# Side-chain replacements in a minibinder for putative peroxiredoxin Bcp

Target, putative peroxiredoxin Bcp: MLKINDKAPEFCLANQDDIEICLRDLKGKWIVLYFYPKDNTPGCTTEACEFTEAAPDFSELDAIILGVSADSTKKHRNFIEKKELGITLLSDEETTMMQEYGVWQKKKNFGKEYMGIVRTTFIIDPHGVIKAVFEKVKVKDHVAKVKVELQELQKL

Starting binder: MSELERVKKEAKKILKENPEFQIYGFKGYALIIEARGEKKLYEKLKKLRKRYMKLLKKEREEEEKQ

Predicted complex (target, then binder):
């Protein structure tokens, strides 16, 4: 898992409209980068909807919101349309970005081991430096906690 | 150039000319604009969304012919 003050690994991934979004093109803005297991599941839907409702607040704080999963760009487009989401979702089908960010980990469910995404959120500053890490996220109150942390970071 | 390629190119042009859609999406950008009270921009966004959604629908239809 990446740590506070690490340089955020570069990424270039397609969004829901098959447009490549690269970290290097987002310098100058704060980034709320969140990783979630799968489109159109209850927890992931709640998280995405809460980030959507908070989009004006994050924009006022000069921050953008990016969600990442291994779902295809077509699945992301469907998820956005079906749930009326107002955030950008990036497709990491190869899991390369997830591995570089340390969120693709061995998990255990009912005694069975498998590889999967640990629900994680990073706050990246305008210079591409990680300033906050929320590990093993519980969706309840998460978006509110991220907003508070971003506000505190911007006071420094 | 095939019709599918033409439709895809036009849809991408709309996104290129409006980079906020690439970052915030239509819904997210609409919420931001509404919160800022930018009524003229909001009306422009609604028209642009209609045009973009029409292109996406046509893209899906052309892909089903393939």
């Amino acid at each position: 898992m990446l740590k506070i003050n690490d340089k955020a690994p570069e990424f270039c991934l397609a969004n829901q409209d098959d447009i490549e979004i690269c970290l290097r093109d987002l310098k100058g803005k704060w980034i709320v980068l969140y990783f979630y297991p799968k489109d159109n599941t209850p927890g992931c839907t709640t998280e995405a909807c809460e980030f959507t409702e908070a989009a004006p607040d994050f924009s006022e704080l000069d921050a953008i919101i990016l969600g990442v999963s291994a779902d295809s760009t077509k699945k992301h487009r469907n998820f956005i349309e079906k749930k009326e989401l107002g955030i950008t979702l990036l497709s990491d089908e190869e899991t390369t970005m997830m591995q570089e960010y340390g969120v693709w980990q061995k998990k255990k469910n009912f005694g069975k081991e498998y590889m999967g995404i640990v629900r994680t959120t990073f706050i990246i500053d305008p210079h591409g430096v990680i300033k906050a890490v929320f590990e093993k996220v519980k969706v309840k109150d998460h978006v509110a906690k991220v907003k508070v942390e971003l506000q505190e970071l911007q006071k420094l | 150039m095939s019709e599918l390629e033409r439709v895809k190119k036009e849809a991408k042009k709309i996104l290129k000319e409006n980079p906020e859609f690439q970052i915030y999406g239509f819904k997210g950008y609409a919420l931001i604009i509404e919160a800022r009270g930018e009524k003229k921009l909001y009306e422009k966004l609604k028209k642009l969304r209609k045009r973009y959604m029409k292109l996406l629908k046509k893209e899906r239809e052309e892909e089903e012919k393939q």

All structures and binding effects here were computed, and would need experiments to confirm them.

## Binder helices 1 and 3

The first step changed binder leucine 15 to phenylalanine, in helix 1, and the variant was predicted to bind worse than the starting design. Neither could be placed reliably on the target, so no contact explained the difference. The starting design remained the current lead.

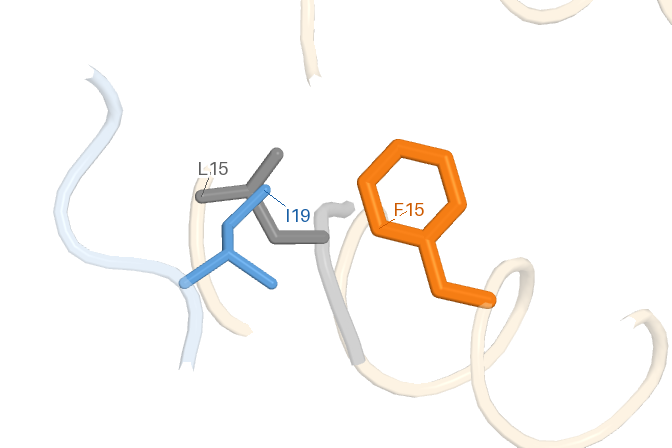
Leucine 15 to phenylalanine near target Ile19, with the old binder overlaid on the new pose, the old side chain gray, the new one orange and target residues blue. Only one of the repeated predictions is pictured each time, with dashes for its possible hydrogen bonds; the text counts only contacts that most of the models share.

For alanine 35 to valine, in helix 3, the computed verdict was less stable binding. Valine is bulkier and less suited to a helix, but without a dependable pose that cause was only a guess.

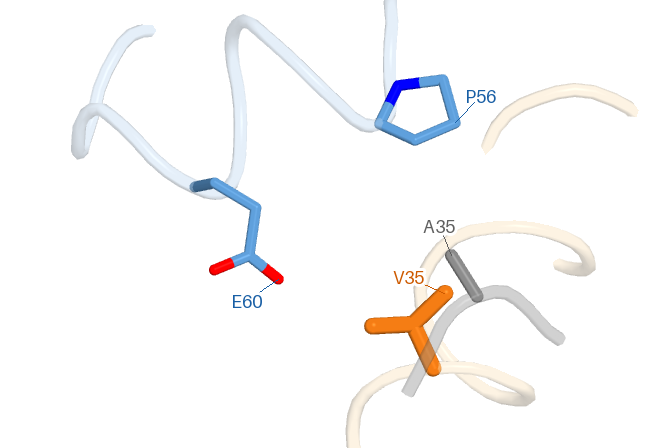
Alanine 35 to valine, with target Pro56 and Glu60.

Isoleucine 32 to arginine, set against the current lead, gave a weaker predicted binder. It put a long, charged side chain in place of a hydrophobic one on helix 3, and the docking stayed uncertain.

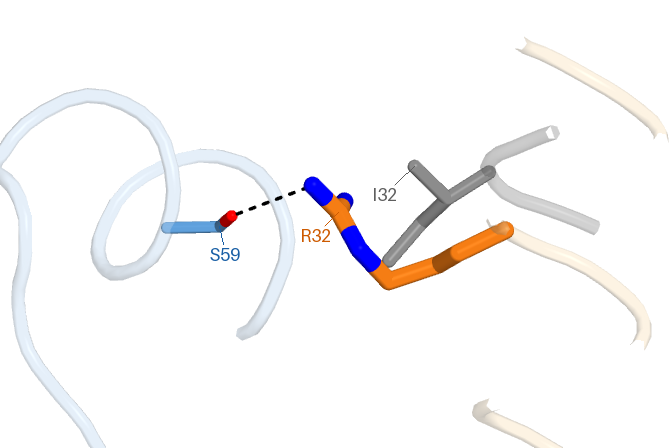
Isoleucine 32 to arginine near target Ser59, with the old binder overlaid on the new pose.

With lysine 27 to glutamate, the modelled binder engaged the target less strongly. This reversed a charge on helix 3, though the pose was too doubtful to identify any repulsion.

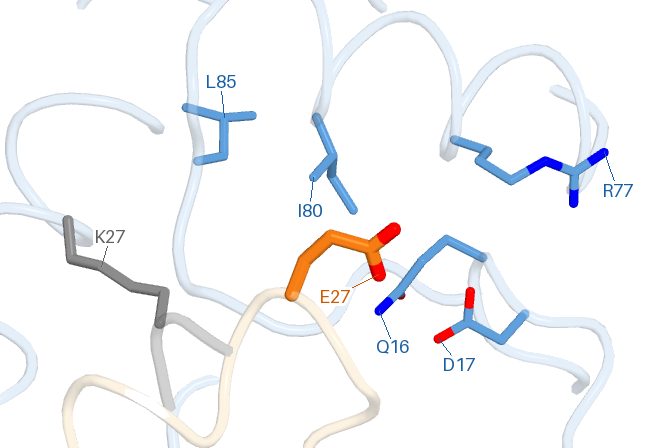
Lysine 27 to glutamate near target Asp17, Arg77 and Ile80, with the old binder overlaid on the new pose.

## Around the binder's central loop, and helix 4

When glycine 25 to isoleucine was introduced, the predicted complex was weaker. Glycine allows turns that a branched residue resists, which may have mattered in the loop between helices 2 and 3. No clear binding mode emerged.

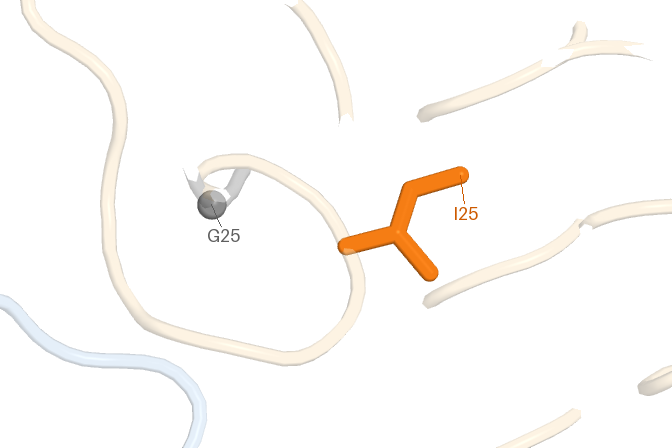
Glycine 25 to isoleucine, with the old binder overlaid on the new pose and no target residue close enough to draw.

What glycine 28 to asparagine produced was weaker computed binding. It added polar bulk early in helix 3, but the unsettled pose could not show whether that crowded the target.

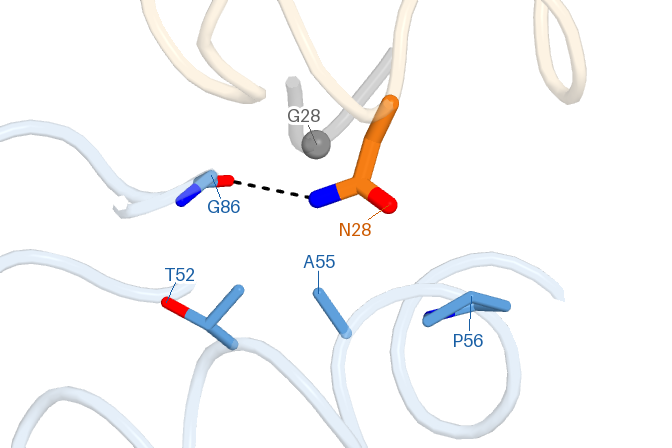
Glycine 28 to asparagine, with target Thr52, Ala55, Pro56 and Gly86.

As for isoleucine 23 to valine, that variant was expected to bind worse. Trimming one carbon from this helix 2 side chain might have cost hydrophobic contact, although neither version had a trustworthy placement.

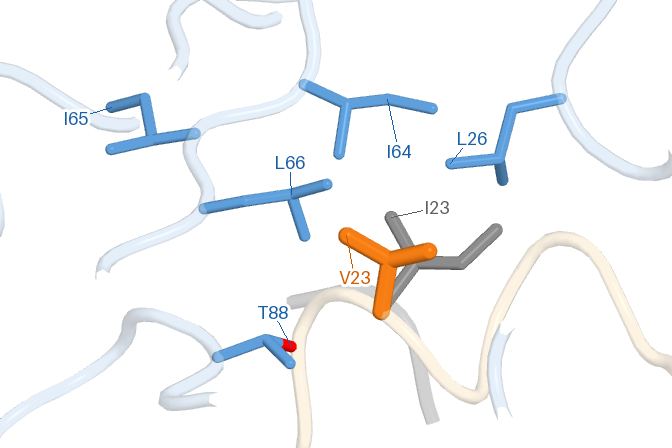
Isoleucine 23 to valine, with target Leu26, Ile64, Leu66 and Thr88.

Tyrosine 52 to asparagine, in helix 4, was judged destabilizing for the modelled complex. It gave up an aromatic ring and much of the side chain's reach, and the binder's orientation remained unresolved.

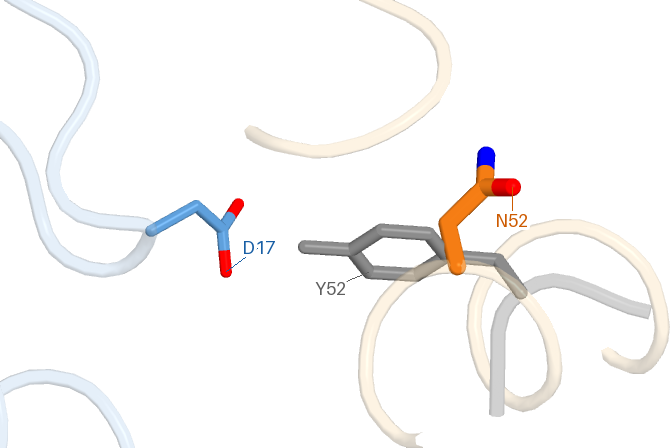
Tyrosine 52 to asparagine, with target Asp17.

## The target-facing side of helix 3

Leucine 31 to phenylalanine, compared with the current lead, made a weaker predicted binder. A larger, stiffer hydrophobic group did not settle the pose, and the starting design kept its place.

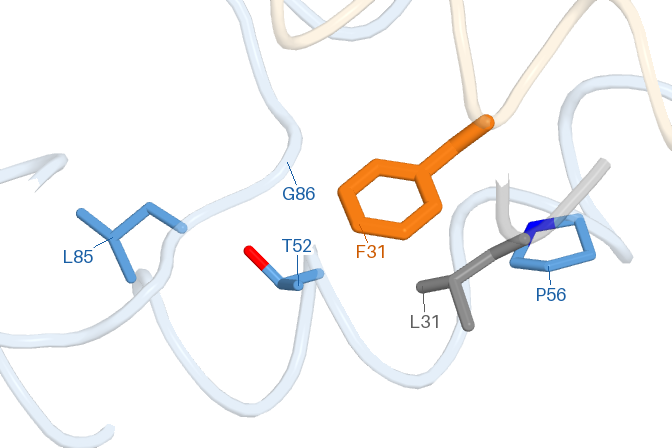
Leucine 31 to phenylalanine, with target Thr52, Pro56, Leu85 and Gly86.

The next step combined phenylalanine 26 to tyrosine, lysine 27 to arginine, leucine 31 to arginine and leucine 45 to asparagine. This variant was predicted to engage the target far more strongly, and it became the current lead with all four carried forward.

There was now a well-defined pose. On helix 3, binder Tyr26 lay against target Glu81 and hydrogen-bonded to it, a plausible use of the hydroxyl that phenylalanine lacks. Binder Arg27 formed a salt bridge with the same glutamate and rested on target Glu84 and Leu85, while binder Arg31 lay across target Thr52 and Pro56. Arginine probably suited this surface because it offers both a charged tip and a long stem for packing. Asn45, in helix 4, made no persistent target contact. Since the replacements came together, none could take the credit alone.

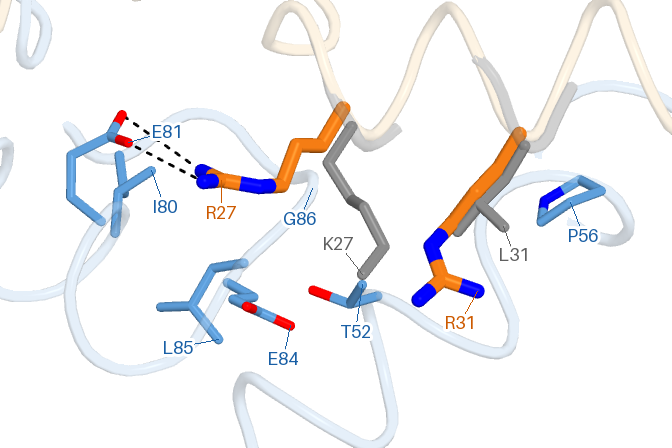
Lysine 27 to arginine and leucine 31 to arginine, with target Thr52, Pro56, Glu81, Glu84 and Leu85.

## Along binder helix 4

When leucine 56 to methionine was introduced, the computed complex was weaker. Both side chains leaned on target Arg77, and in the variant binder Glu59 gained a salt bridge to that arginine. However, binder Tyr26 no longer nestled against target Glu81. That loss may have outweighed the new ion pair, and Leu56 was retained.

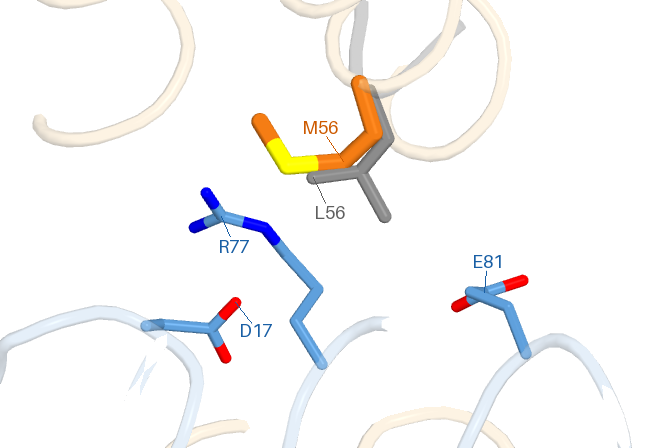
Leucine 56 to methionine, with target Asp17, Arg77 and Glu81.

What leucine 48 to alanine produced was tighter predicted binding, and this variant became the current lead. Neither residue made lasting contact with the target, so the interface did not explain the gain. A small, helix-favoring side chain may have let helix 4 settle differently against the rest of the binder.

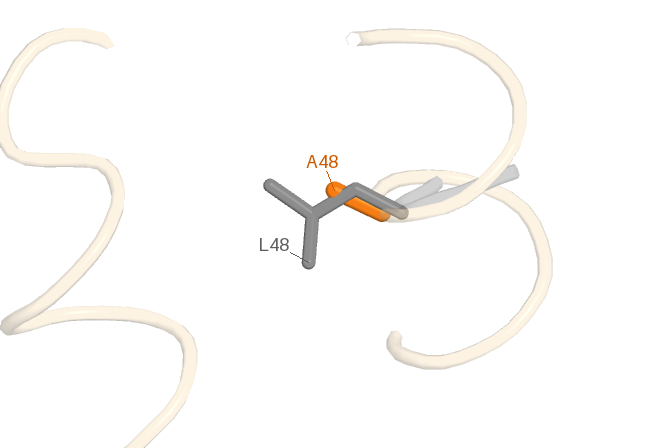
Leucine 48 to alanine, with no target residue close enough to draw.

## Across the binding face

Then came leucine 15 to proline, arginine 27 to valine, alanine 35 to glycine and leucine 56 to isoleucine, a variant predicted to bind far worse. Binder Leu15 had rested on target Asp17 and Ile19, contacts that proline did not keep. Val27 could not form the salt bridge to target Glu81 and only grazed Ile80, Leu85 and Gly86. Gly35 merely brushed target Pro56, where alanine had fitted closely, while Ile56 kept target Arg77 and added Glu81.

Elsewhere, binder Tyr26 lost its hold on Glu81, and binder Gln22 lost its backbone hydrogen bond to target Thr88. Binder Lys57 reached Glu81, and binder Lys8 paired with target Asp18 but also approached the like-charged Arg77. Losing the polar bonds to Glu81 was a likely cost, as was putting proline and glycine into helices, but the effects could not be separated.

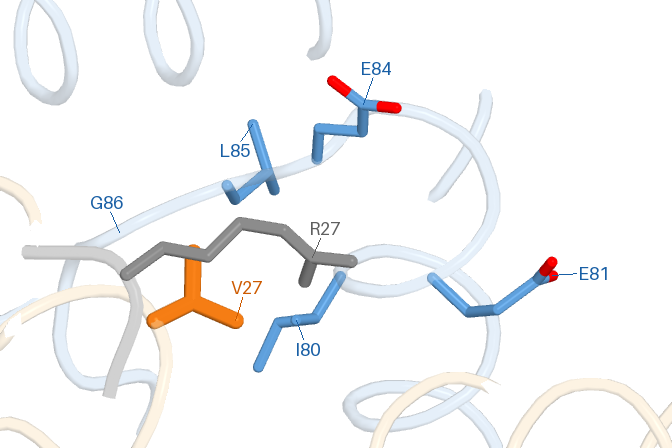
Arginine 27 to valine, with target Ile80, Glu81, Glu84, Leu85 and Gly86.

For glutamine 22 to alanine, tyrosine 26 to aspartate, isoleucine 32 to serine and glutamate 59 to lysine, the computed verdict was strongly destabilizing. The pose shifted. In helix 2, Ala22 kept the backbone hydrogen bond to target Thr88, but lost glutamine's backbone bond to Asn15 and its contact with Ile19. Asp26, short and negative, let go of target Glu81, and Ser32 sat on target Pro56 where isoleucine had met Ser59. Binder Arg27 lost Glu81 and Leu85, and binder Leu15 lost Asp17.

Binder Lys59, previously an unengaged glutamate, now bonded to the backbone of target Asp17 and paired with Asp18. Binder Lys8 and Ala11 met target Ile19, and binder Lys12 paired with target Glu20. These new contacts apparently could not make up for the original ones.

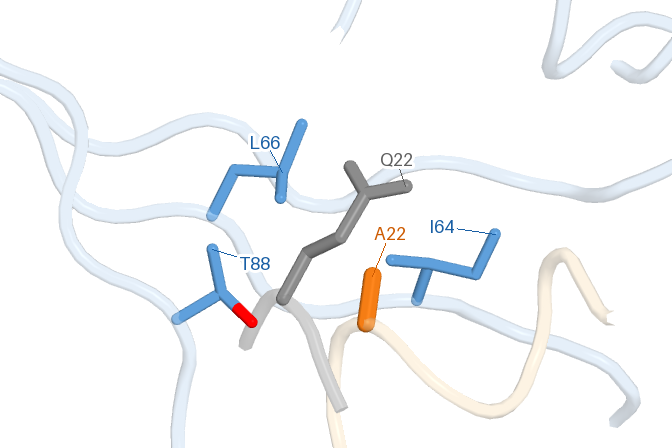
Glutamine 22 to alanine near target Ile64, Leu66 and Thr88, with the old binder overlaid on the new pose.

## Binder helices 1 and 2 and the interface margins

Phenylalanine 21 to histidine, set against the current lead, gave a far weaker predicted binder. The phenylalanine, in helix 2, had only skimmed target Gln16, and histidine made no consistent contact. Binder Tyr26 also stopped lying against target Glu81. So large a penalty for so light a contact suggested that the hydrophobic ring helped hold the binder in shape.

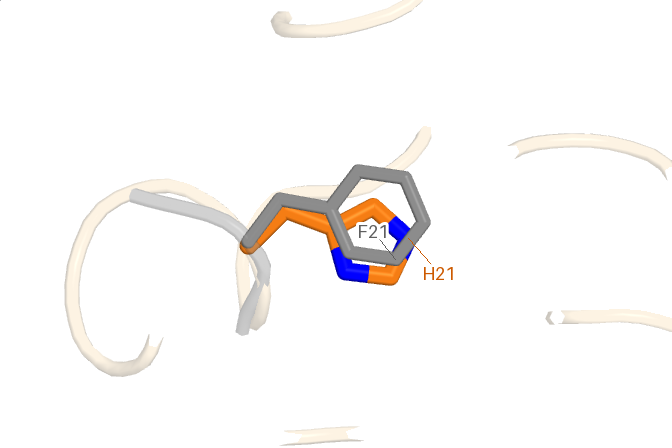
Phenylalanine 21 to histidine, with no target residue close enough to draw.

With lysine 12 to glutamate, phenylalanine 21 to tyrosine, isoleucine 23 to proline and arginine 36 to isoleucine, the modelled binder engaged far less strongly and could no longer be placed reliably. In the current lead, Ile23 lay against target Ile64 and made a backbone hydrogen bond to Thr88, while Arg36 hydrogen-bonded to target Ser59. Proline has no backbone NH, and isoleucine has no polar tip, so either could have hurt. Lys12 had only skirted target Asp17, Asp18 and Ile19, but a negative charge there might also have been repelled.

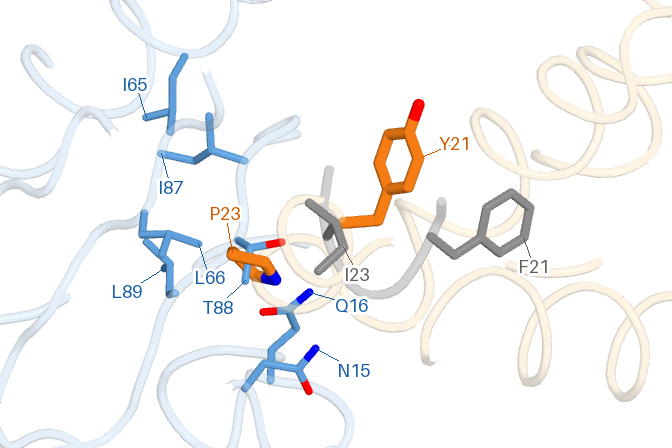
Isoleucine 23 to proline and phenylalanine 21 to tyrosine near target Asn15, Gln16 and Thr88, with the variant overlaid on the earlier pose.

When lysine 12 to valine, leucine 15 to tyrosine, isoleucine 23 to leucine and alanine 35 to aspartate were introduced, the predicted complex was far weaker. The pose again became indeterminate. Aspartate put a charge where alanine had met the nonpolar ring of target Pro56, and the replacements at 15 and 23 reshaped side chains that had fitted target Ile19 and Ile64. Valine removed a positive charge near the target's aspartates. No single cause could be isolated.

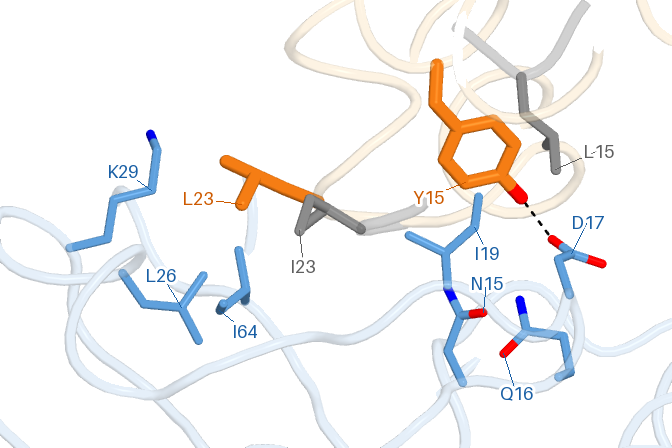
Isoleucine 23 to leucine and leucine 15 to tyrosine, with target Asp17, Ile19, Leu26 and Ile64.

What alanine 11 to leucine produced was far weaker computed binding, with no dependable pose. Ala11 had made no regular target contact, so the extra bulk may instead have disturbed how helix 1 fitted into the binder.

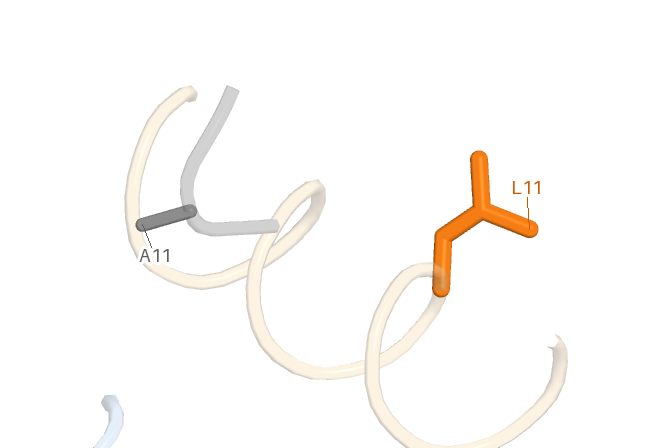
Alanine 11 to leucine, with the variant overlaid on the earlier pose and no target residue close enough to draw.

As for lysine 39 to proline, the variant was predicted to bind about the same, and it was not adopted. Neither residue engaged the target. The position lay at the start of helix 4, where proline is often tolerated.

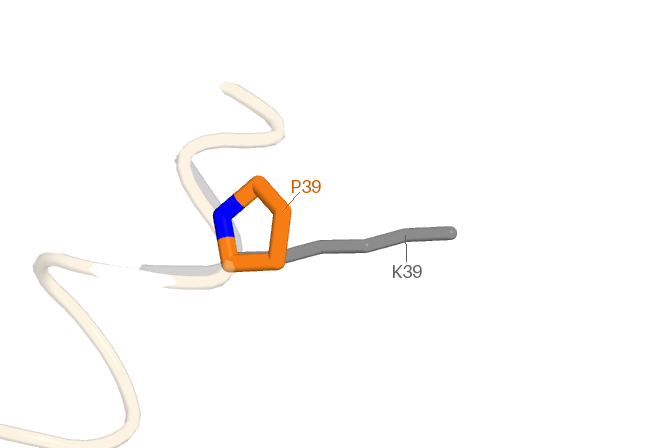
Lysine 39 to proline, with no target residue close enough to draw.

## The interface as a whole

The best design carried Tyr26, Arg27, Arg31, Asn45 and Ala48. It had a well-defined modelled interface and was predicted to bind far better than the starting design.

Final binder: MSELERVKKEAKKILKENPEFQIYGYRGYARIIEARGEKKLYEKNKKARKRYMKLLKKEREEEEKQ

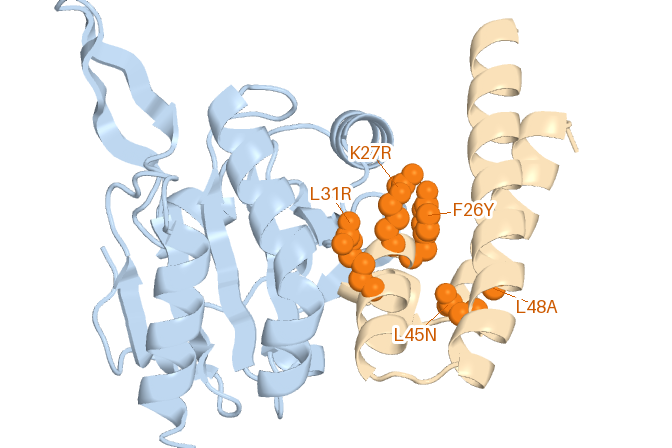
The final complex, with the target pale blue, the binder pale orange and the side chains that differ from the start as orange spheres.

The predictions favored a binder that met target Glu81 with an aromatic hydrogen-bond donor at 26 and an arginine at 27. Further along helix 3, they favored arginine at 31 over target Thr52 and Pro56, a small alanine at 35 against Pro56, and Ile32 and Arg36 at target Ser59. Much of this evidence came from combined replacements, so the individual contributions remained uncertain.

In helices 1 and 2, the favored design kept Leu15 and Gln22 against target Ile19, and Ile23 and Tyr24 against target Ile64, with backbone hydrogen bonds to target Asn15 and Thr88. Helix 4 supplied Tyr52 to hydrogen-bond with target Asp17, Leu56 to rest on target Arg77, and Glu63 to pair with target Lys74.

Away from the main contacts, the predictions favored alanine at 11 and 48 and phenylalanine at 21. They argued against acidic or short side chains facing Glu81, against replacing the glycines at 25 and 28 with larger residues, and against trading the contacts at Glu81 for new salt bridges elsewhere.